# An antibody Fv against a bacterial glutaredoxin

The target was a bacterial glutaredoxin, from a family of small redox proteins. Its binding site combined helical surfaces with exposed loops and a short stretch of strand.

Target sequence: MRVELIYAPGCSSYKTVRETLETVIAEERLPIPVEMVEDGSPSESPKIRIDGQVVDYMVATFDHLRDILCGRWKELTEGSLYRA

Starting antibody: VH: QVQLVQSGAEVKKPGASVKVSCKASGYRLSGEIISWVRQAPGQGIEWMGWINAIFEKANYAQKVQGRVTMTTDRSTSTAYMDLRSLRSDDTAVYYCARFSDWGSRRRDDDYEKDVWGQGTTVTVSS VL: DVVMTQSPLSLPVTLGQPASISCRSSQSLLNKKGYTYLNWFQQRPGQSPRRLIYKASNRSSGVPDRFSGSGSGTDFTLKISRVEAEDVGFYYCMQTVQPTITFGGGTKVEIK

In silico complex, binder last:
Amino acid sequence: MRVELIYAPGCSSYKTVRETLETVIAEERLPIPVEMVEDGSPSESPKIRIDGQVVDYMVATFDHLRDILCGRWKELTEGSLYRA
Amino acid sequence: QVQLVQSGAEVKKPGASVKVSCKASGYRLSGEIISWVRQAPGQGIEWMGWINAIFEKANYAQKVQGRVTMTTDRSTSTAYMDLRSLRSDDTAVYYCARFSDWGSRRRDDDYEKDVWGQGTTVTVSS
Amino acid sequence: DVVMTQSPLSLPVTLGQPASISCRSSQSLLNKKGYTYLNWFQQRPGQSPRRLIYKASNRSSGVPDRFSGSGSGTDFTLKISRVEAEDVGFYYCMQTVQPTITFGGGTKVEIK
């Protein structure tokens, strides 16, 4: 599972997003780092990408991020436990 | 207790600005989307915009685009709505609200409903 | 912005009789996942609005079953099967399918 926080050069608005992601990950005990990626333009910064899918900030709350991260983690770990 | 407590009534002249505060208690403002609406005397409810406190990004209604700025202060759990270049038709009660429409919940014990501030009356008169 | 049109604007009702409020949107309120993001709110005199119906037809917790919502696409109806004195107030439809929220103009319900 890959969690990327993408932010434009010189942008500092990513800090609240980083704290939120780190808090969710810690509270849910997920062994996943937040990868910091400096890229893009200020108008599109910051954004979260999870396994290549960009999270829509229009609907992203703390609980929504928790559900996305936990849901994806469960999908990957339960799928990896089965090798038919 | 989940609450949104707003700043007090304001009387302004046309052309001035007003900044309404909305303090959250009993839950994490920094993880929420906060909407601002207004209701002019004898009129219906008009949505003004919302802010995502995580991304610090806002979306504004077309009617007020260019005159409104919405911000948050995580350290005080307070959201702000700043409306500039006031006109007499901006006279209204202004509400902050947390609508249950955004996000999802994995926990469902006493899951909160919509939360409304008590309203802030802004009067714009010459 | 999605335009929400309510009718009637004023609805005088008789206690114990049914009441019906219409809401029409300028665009479909159906999202890609098959959910219809149409909501109904009640605002009693002197109170903050309260959500009655979400996703077109689901009653919020604590809402009496005399309230029901129906419709899809662009045409929606709120029904009160038997009006009670406590149902006096304003009723609004609201859409959340678009980034910009819009409300209908409201319907005033009052007892004859």
């Amino acid at each position: 599972m890959r969690v990327e926080l993408i932010y434009a050069p010189g942008c500092s608005s990513y800090k609240t997003v980083r704290e939120t992601l780190e808090t969710v990950i810690a509270e849910e005990r997920l062994p996943i780092p937040v990868e910091m990626v400096e890229d893009g333009s200020p108008s599109e910064s910051p954004k979260i990408r999870i396994d290549g899918q960009v999270v829509d900030y229009m609907v992203a709350t703390f609980d929504h991020l928790r559900d996305i991260l936990c849901g994806r983690w469960k999908e990957l770990t339960e799928g990896s436990l089965y090798r038919a | 207790q989940v609450q949104l407590v707003q700043s007090g009534a304001e009387v302004k002249k046309p052309g001035a600005s007003v900044k309404v505060s909305c303090k959250a208690s009993g839950y994490r403002l920094s993880g929420e989307i906060i909407s601002w609406v207004r209701q002019a005397p004898g009129q219906g409810i008009e949505w003004m915009g919302w802010i995502n406190a995580i991304f610090e990004k806002a979306n504004y209604a077309q009617k007020v685009q260019g005159r409104v700025t919405m911000t948050t202060d995580r350290s005080t759990s307070t959201a702000y709505m700043d409306l500039r270049s006031l006109r007499s038709d901006d006279t209204a009660v202004y509400y902050c609200a947390r609508f249950s429409d955004w996000g999802s919940r994995r926990r469902d014990d006493d899951y909160e409903k919509d939360v409304w501030g008590q309203g802030t009356t802004v009067t714009v008169s010459s | 912005d999605v335009v929400m049109t309510q009718s009637p604007l004023s609805l005088p009702v008789t206690l114990g009789q049914p009441a019906s409020i219409s809401c029409r949107s300028s665009q479909s309120l159906l999202n890609k996942k098959g959910y219809t993001y149409l909501n109904w709110f009640q605002q009693r005199p002197g109170q903050s609005p309260r959500r009655l119906i979400y996703k077109a037809s689901n009653r919020s917790s604590g809402v009496p079953d005399r309230f029901s919502g129906s419709g899809s696409g662009t045409d929606f109806t709120l029904k009160i099967s038997r009006v009670e004195a406590e149902d006096v107030g304003f009723y609004y439809c609201m859409q959340t399918v678009q980034p910009t929220i819009t409300f209908g103009g409201g319907t005033k319900v009052e007892i004859k």

Heavy- and light-chain residues carry the prefixes H: and L:, target residues have none, and numbering is sequential along each chain. All structures and effects on binding described here came from computation, with nothing measured.

Initially, CDR-H1 lay against E27 and V59 through F62. CDR-H2 covered a largely hydrophobic patch around V17, P46, I48 and Y57, while CDR-H3 reached V59 and D67. Each variant was compared with the parent sequence, meaning the best design up to that point.

## CDR-H1 and the M58–D63 segment

H:G31→A with H:I33→L was predicted to strengthen binding. The glycine backbone had hydrogen-bonded to F62. Now H:S30 made that bond, while the alanine backbone bonded to T61 and D63. Leucine kept isoleucine's contact with T61 but exchanged V59 for M58. The extended backbone pairing may explain the gain, though neither mutation was tested alone. This variant became the parent sequence.

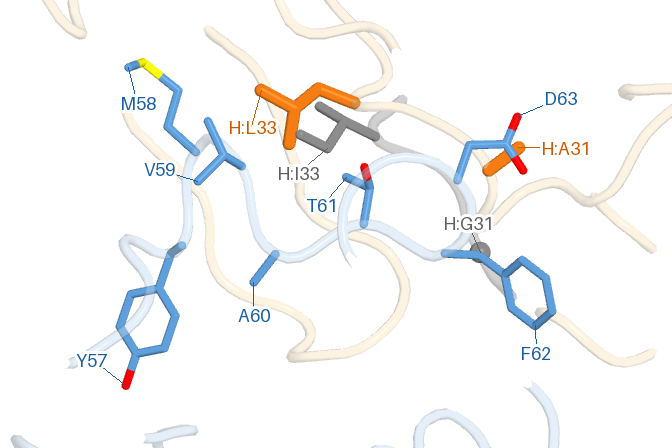
H:G31→A and H:I33→L beside Y57 through D63, with old side chains gray, new ones orange and target residues blue. Only one of the repeated predictions is pictured each time, with dashes for its possible hydrogen bonds; the text counts only contacts that most of the models share.

H:L33→Y was predicted to weaken binding greatly. Leucine had rested against M58 and T61, whereas the tyrosine variant could not be placed reliably. A rigid aromatic ring was perhaps too large for that space.

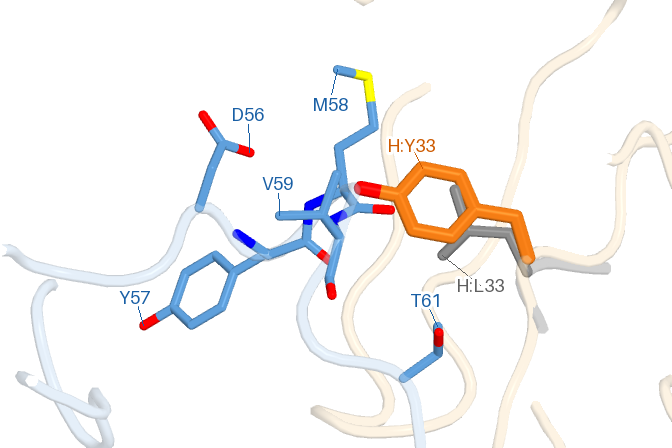
H:L33→Y overlaid on the parent's pose near M58, V59 and T61.

Combining H:L33→N with H:N52→D also weakened predicted binding sharply, leaving no dependable model of the complex. Asparagine put a polar group where leucine had met M58 and T61. In CDR-H2, H:N52 had hydrogen-bonded to the backbone of Y57 and A60, and aspartate lacks its amide donor. Either change could have been responsible.

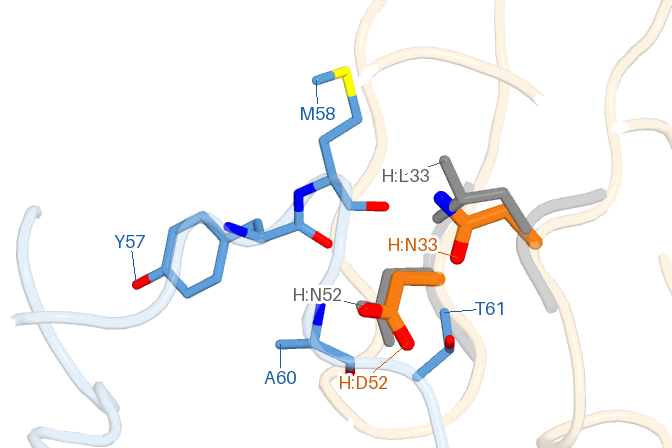
H:L33→N and H:N52→D overlaid on the parent's pose near Y57, M58, A60 and T61.

## The loops near D63 and H64

H:G103→Q, in CDR-H3, left predicted binding essentially unchanged. Glycine had only grazed H64, and glutamine found no lasting partner, suggesting that it lay outside the interface. The parent sequence was retained.

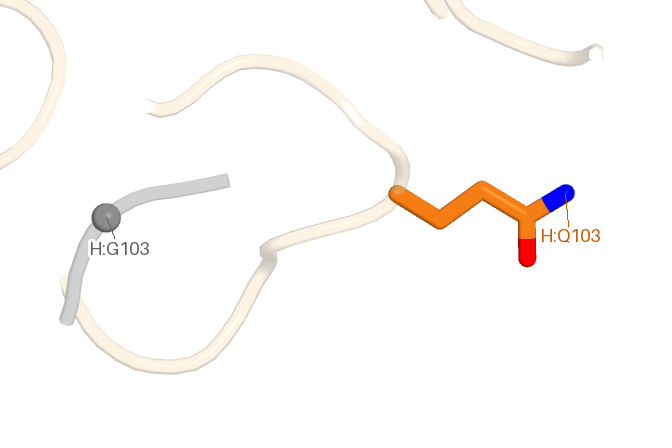
H:G103→Q with the old binder overlaid on the new pose and no target residue close enough to draw.

A large predicted loss of binding followed H:E32→P. Glutamate had sat near the similarly charged D63, so removing it might have relieved repulsion, yet the variant's placement became uncertain. Proline restricts the backbone and lacks an amide hydrogen, which may have distorted the stretch of CDR-H1 that paired with the target.

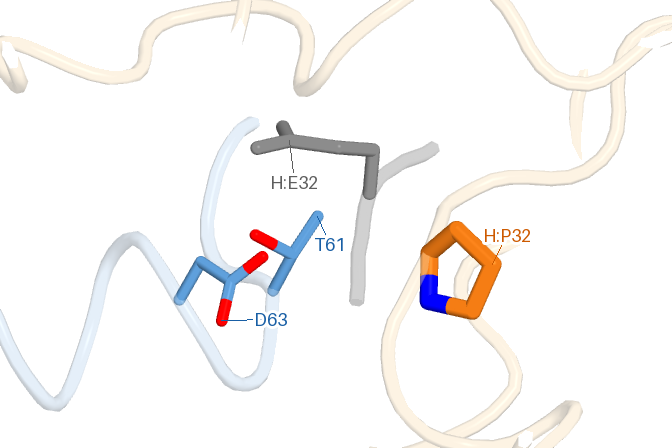
H:E32→P beside T61 and D63.

## CDR-H2 and the patch around P46

Together, H:F55→L and H:K57→V were predicted to weaken binding severely. Phenylalanine had nestled among V17, P46, I48, Y57 and A60, while lysine lay along Y57 and hydrogen-bonded to the S45 backbone. No trustworthy arrangement emerged for the variant. Both replacements were smaller and may have left the patch underfilled, and valine's side chain cannot hydrogen-bond.

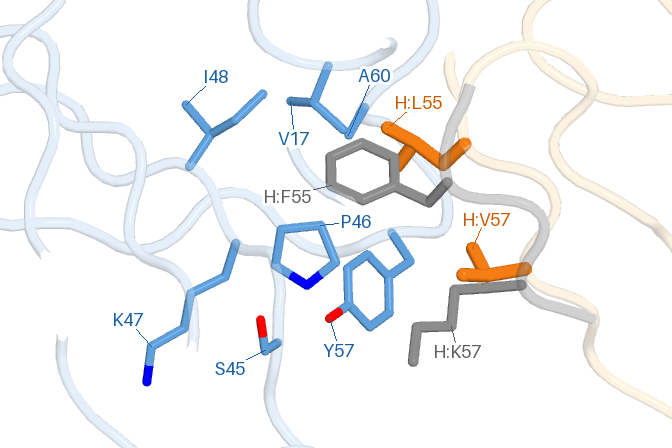
H:F55→L and H:K57→V overlaid on the parent's pose near V17, S45, P46, I48 and Y57.

## Around E27 and F62

H:A31→V with H:S104→R was predicted to weaken binding. Valine lost alanine's backbone bonds to T61 and D63. Serine had hydrogen-bonded to D67, but in a shifted pose the arginine formed a salt bridge with E27, touched F62 and approached the positive R66. The new salt bridge apparently did not make up for the disrupted pairing.

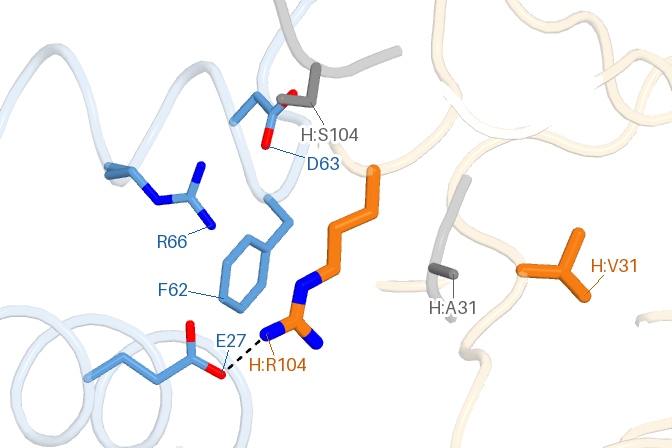
H:A31→V and H:S104→R near E27, F62, D63 and R66, with the old binder overlaid on the new pose.

Predicted binding fell steeply with H:R28→N. Despite lying near R66, arginine had formed a salt bridge with E27 and leaned against F62. The shorter, neutral asparagine did neither. The antibody shifted and the backbone bonds of H:S30 and H:A31 disappeared, suggesting that arginine helped hold CDR-H1 in register.

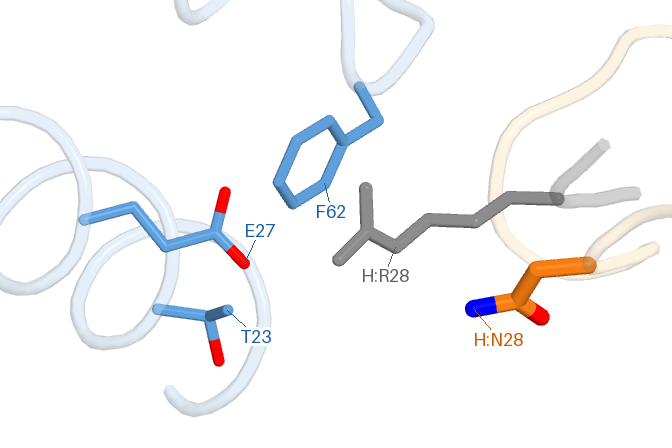
H:R28→N beside T23, E27 and F62.

## CDR-H3 and the H64–E75 helix

H:R106→Y was predicted to strengthen binding. In the parent sequence, arginine had merely rested against D67. Tyrosine lay across I68, G71 and R72 and hydrogen-bonded to E75. Since glycine has no side chain, G71 plausibly left room for a flat ring against the helix. H:S104 also gained a hydrogen bond to H64, and H:R105 a salt bridge with E75, albeit near the positive R72. The mutation was carried forward.

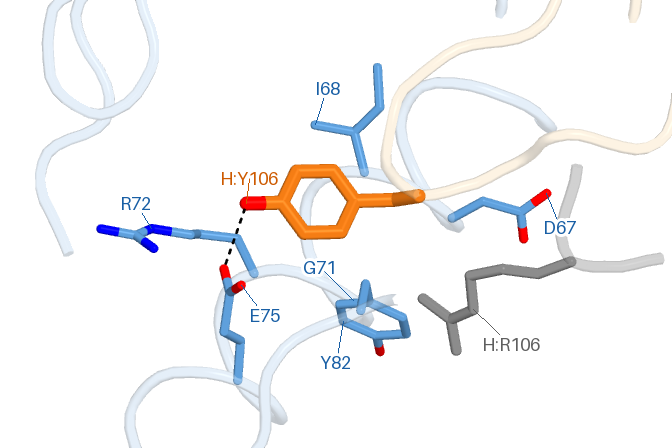
H:R106→Y near D67, I68, G71, R72 and E75, with the old binder overlaid on the new pose.

The pair H:Y106→R and H:R107→S was predicted to weaken binding markedly. The restored arginine formed a salt bridge with D67 but gave up tyrosine's contacts farther along the helix. H:R107 had hydrogen-bonded to H64 and formed its own salt bridge with D67, whereas serine made no stable contact. Undoing the previous gain probably contributed, leaving the cost of serine unclear.

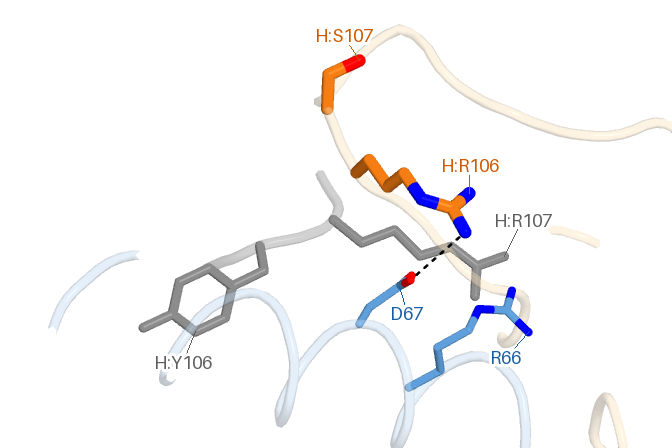
H:Y106→R and H:R107→S near R66 and D67, with the old binder overlaid on the new pose.

## CDR-H1 and CDR-H2 between T20 and F62

H:S30→T made no appreciable difference to predicted binding and was not adopted. Both residues hydrogen-bonded to F62 backbone to backbone, an interaction that the extra methyl group left intact.

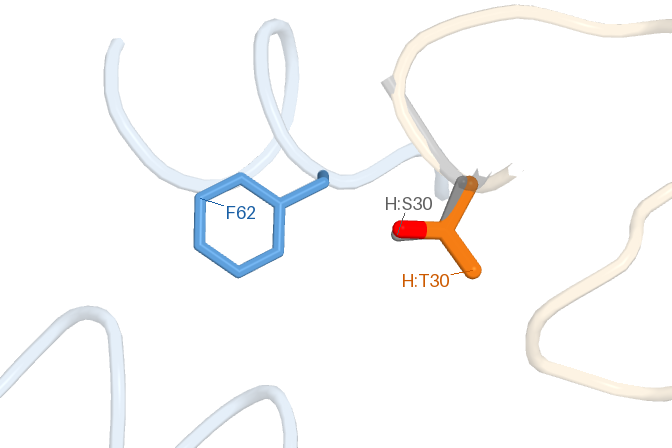
H:S30→T beside F62.

With H:R28→Y and H:I54→F, binding was predicted to weaken drastically, and the complex could not be modelled with confidence. Tyrosine could not reproduce arginine's salt bridge to E27. Isoleucine had fitted among T16, V17, T20, T61 and F62, where phenylalanine may have been too bulky, though its effect was not isolated.

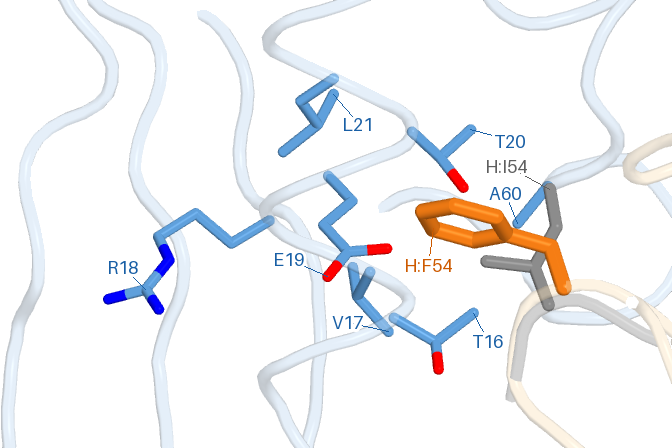
H:I54→F overlaid on the parent's pose near T16, V17 and T20.

H:S30→E with H:A31→P brought a large drop in predicted binding. Glutamate made no persistent contact, and proline simply touched F62. The backbone bonds that serine and alanine had made to T61, F62 and D63 were gone, a likely reason for the drop.

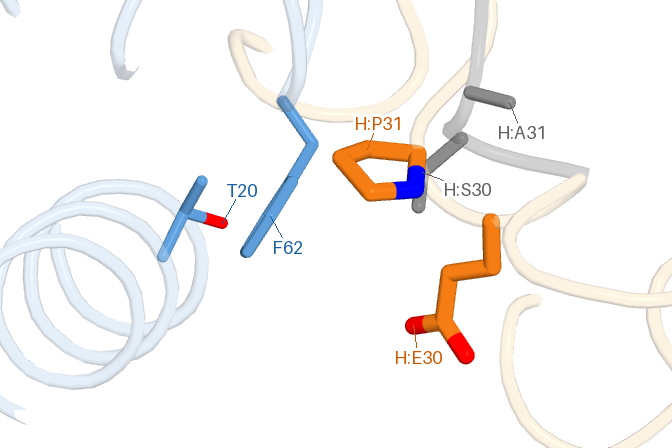
H:S30→E and H:A31→P near T20 and F62, with the old binder overlaid on the new pose.

H:F55→Q was predicted to weaken binding substantially. Glutamine hydrogen-bonded to the P46 backbone but lost the ring's nonpolar contacts with V17, P46, I48, Y57 and A60. H:K57 also lost its bond to S45. A polar link seemed a poor substitute for covering this hydrophobic patch.

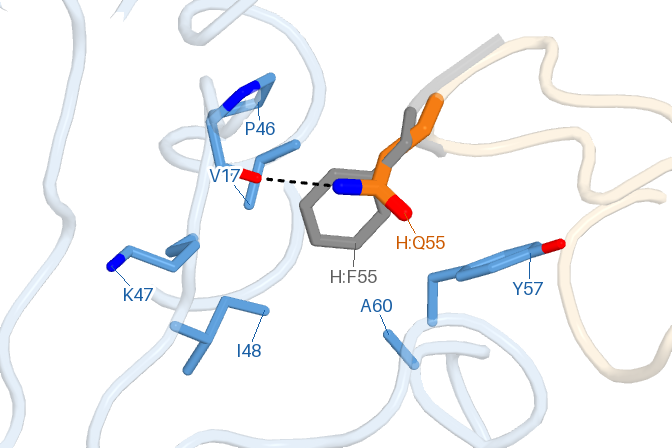
H:F55→Q among V17, P46, I48, Y57 and A60.

For H:R28→G, the prediction was much weaker binding. As with asparagine, the contacts with E27 and F62 vanished, the antibody moved, and H:S30 and H:A31 lost their backbone bonds. This supported an anchoring role for arginine.

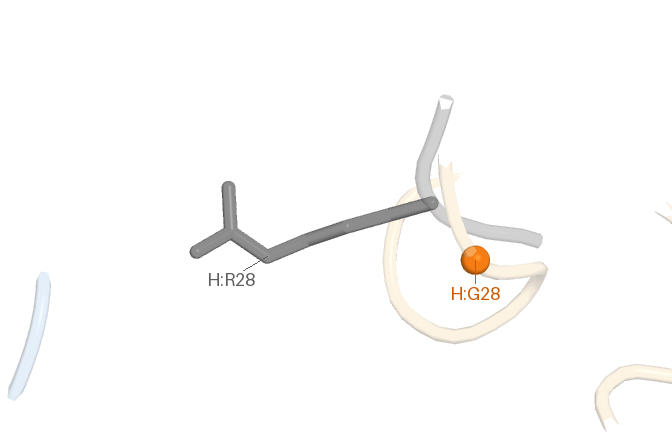
H:R28→G with the old binder overlaid on the new pose and no target residue near enough to show.

H:A31→Y with H:L33→I was predicted to weaken binding heavily. Tyrosine touched T20 and F62, but its backbone bonded to F62 instead of T61 and D63, and H:S30 lost its bond. Isoleucine kept leucine's contacts with M58 and T61 and added V59. The pairing had slipped back to its starting register, which may have outweighed the added packing.

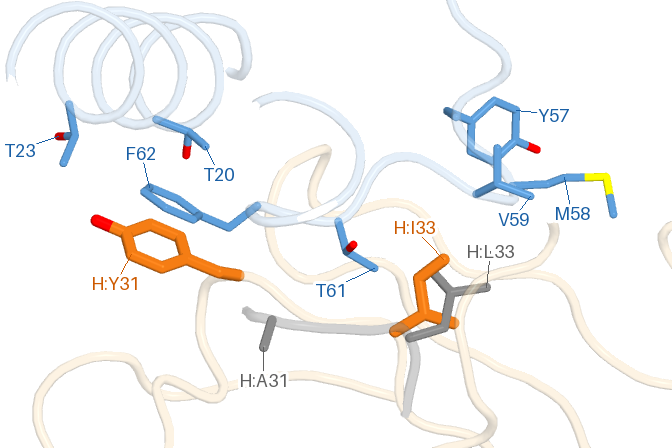
H:A31→Y and H:L33→I near T20, M58, V59, T61 and F62, with the old binder overlaid on the new pose.

## CDR-H3 at M58

H:W102→Y left predicted binding about the same. Either ring lay against M58, so the smaller aromatic seemed sufficient, although H:R107 lost its salt bridge with D67. The parent sequence kept tryptophan.

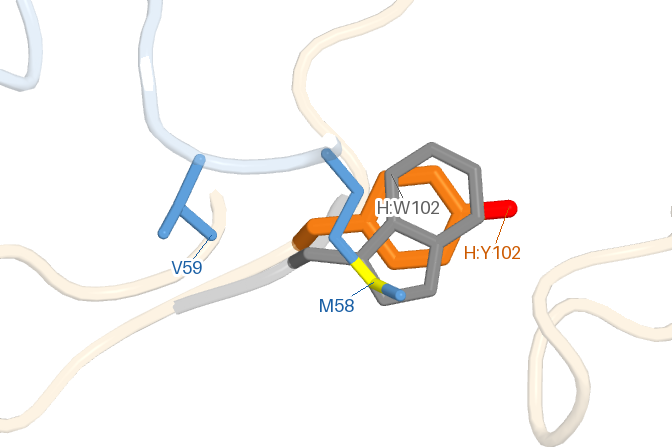
H:W102→Y beside M58 and V59.

## What the target wanted from a binder

The best design carried H:G31→A, H:I33→L and H:R106→Y. It was predicted to bind far more strongly than the starting antibody, with a confidently modelled interface.

Final antibody: VH: QVQLVQSGAEVKKPGASVKVSCKASGYRLSAELISWVRQAPGQGIEWMGWINAIFEKANYAQKVQGRVTMTTDRSTSTAYMDLRSLRSDDTAVYYCARFSDWGSRYRDDDYEKDVWGQGTTVTVSS VL: DVVMTQSPLSLPVTLGQPASISCRSSQSLLNKKGYTYLNWFQQRPGQSPRRLIYKASNRSSGVPDRFSGSGSGTDFTLKISRVEAEDVGFYYCMQTVQPTITFGGGTKVEIK

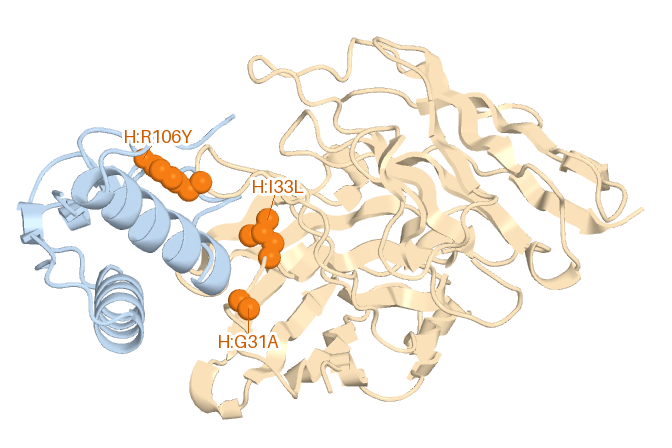
The final complex, with the target pale blue, the binder pale orange and side chains that differ from the start as orange spheres.

The predictions favored a CDR-H1 whose backbone paired with T61 through D63, with serine or threonine at H:30, a small alanine at H:31 and leucine at H:33. They also favored a long, positive side chain at H:28 to reach E27, phenylalanine at H:55 over the hydrophobic patch, and tyrosine at H:106 against the helix near G71. H:N52, H:I54, H:K57 and H:R107 made supporting contacts but were changed only in pairs, so their individual importance remained uncertain. H:102 accepted either aromatic tried, and H:103 tolerated glutamine.

The predictions argued against removing H:R28, placing proline at H:32 or tyrosine at H:33, and trading the H:F55 ring for a polar group. Larger residues at H:31 also fared poorly, though always alongside another mutation. New contacts generally did not compensate for disturbing the backbone pairing or uncovering the hydrophobic patch.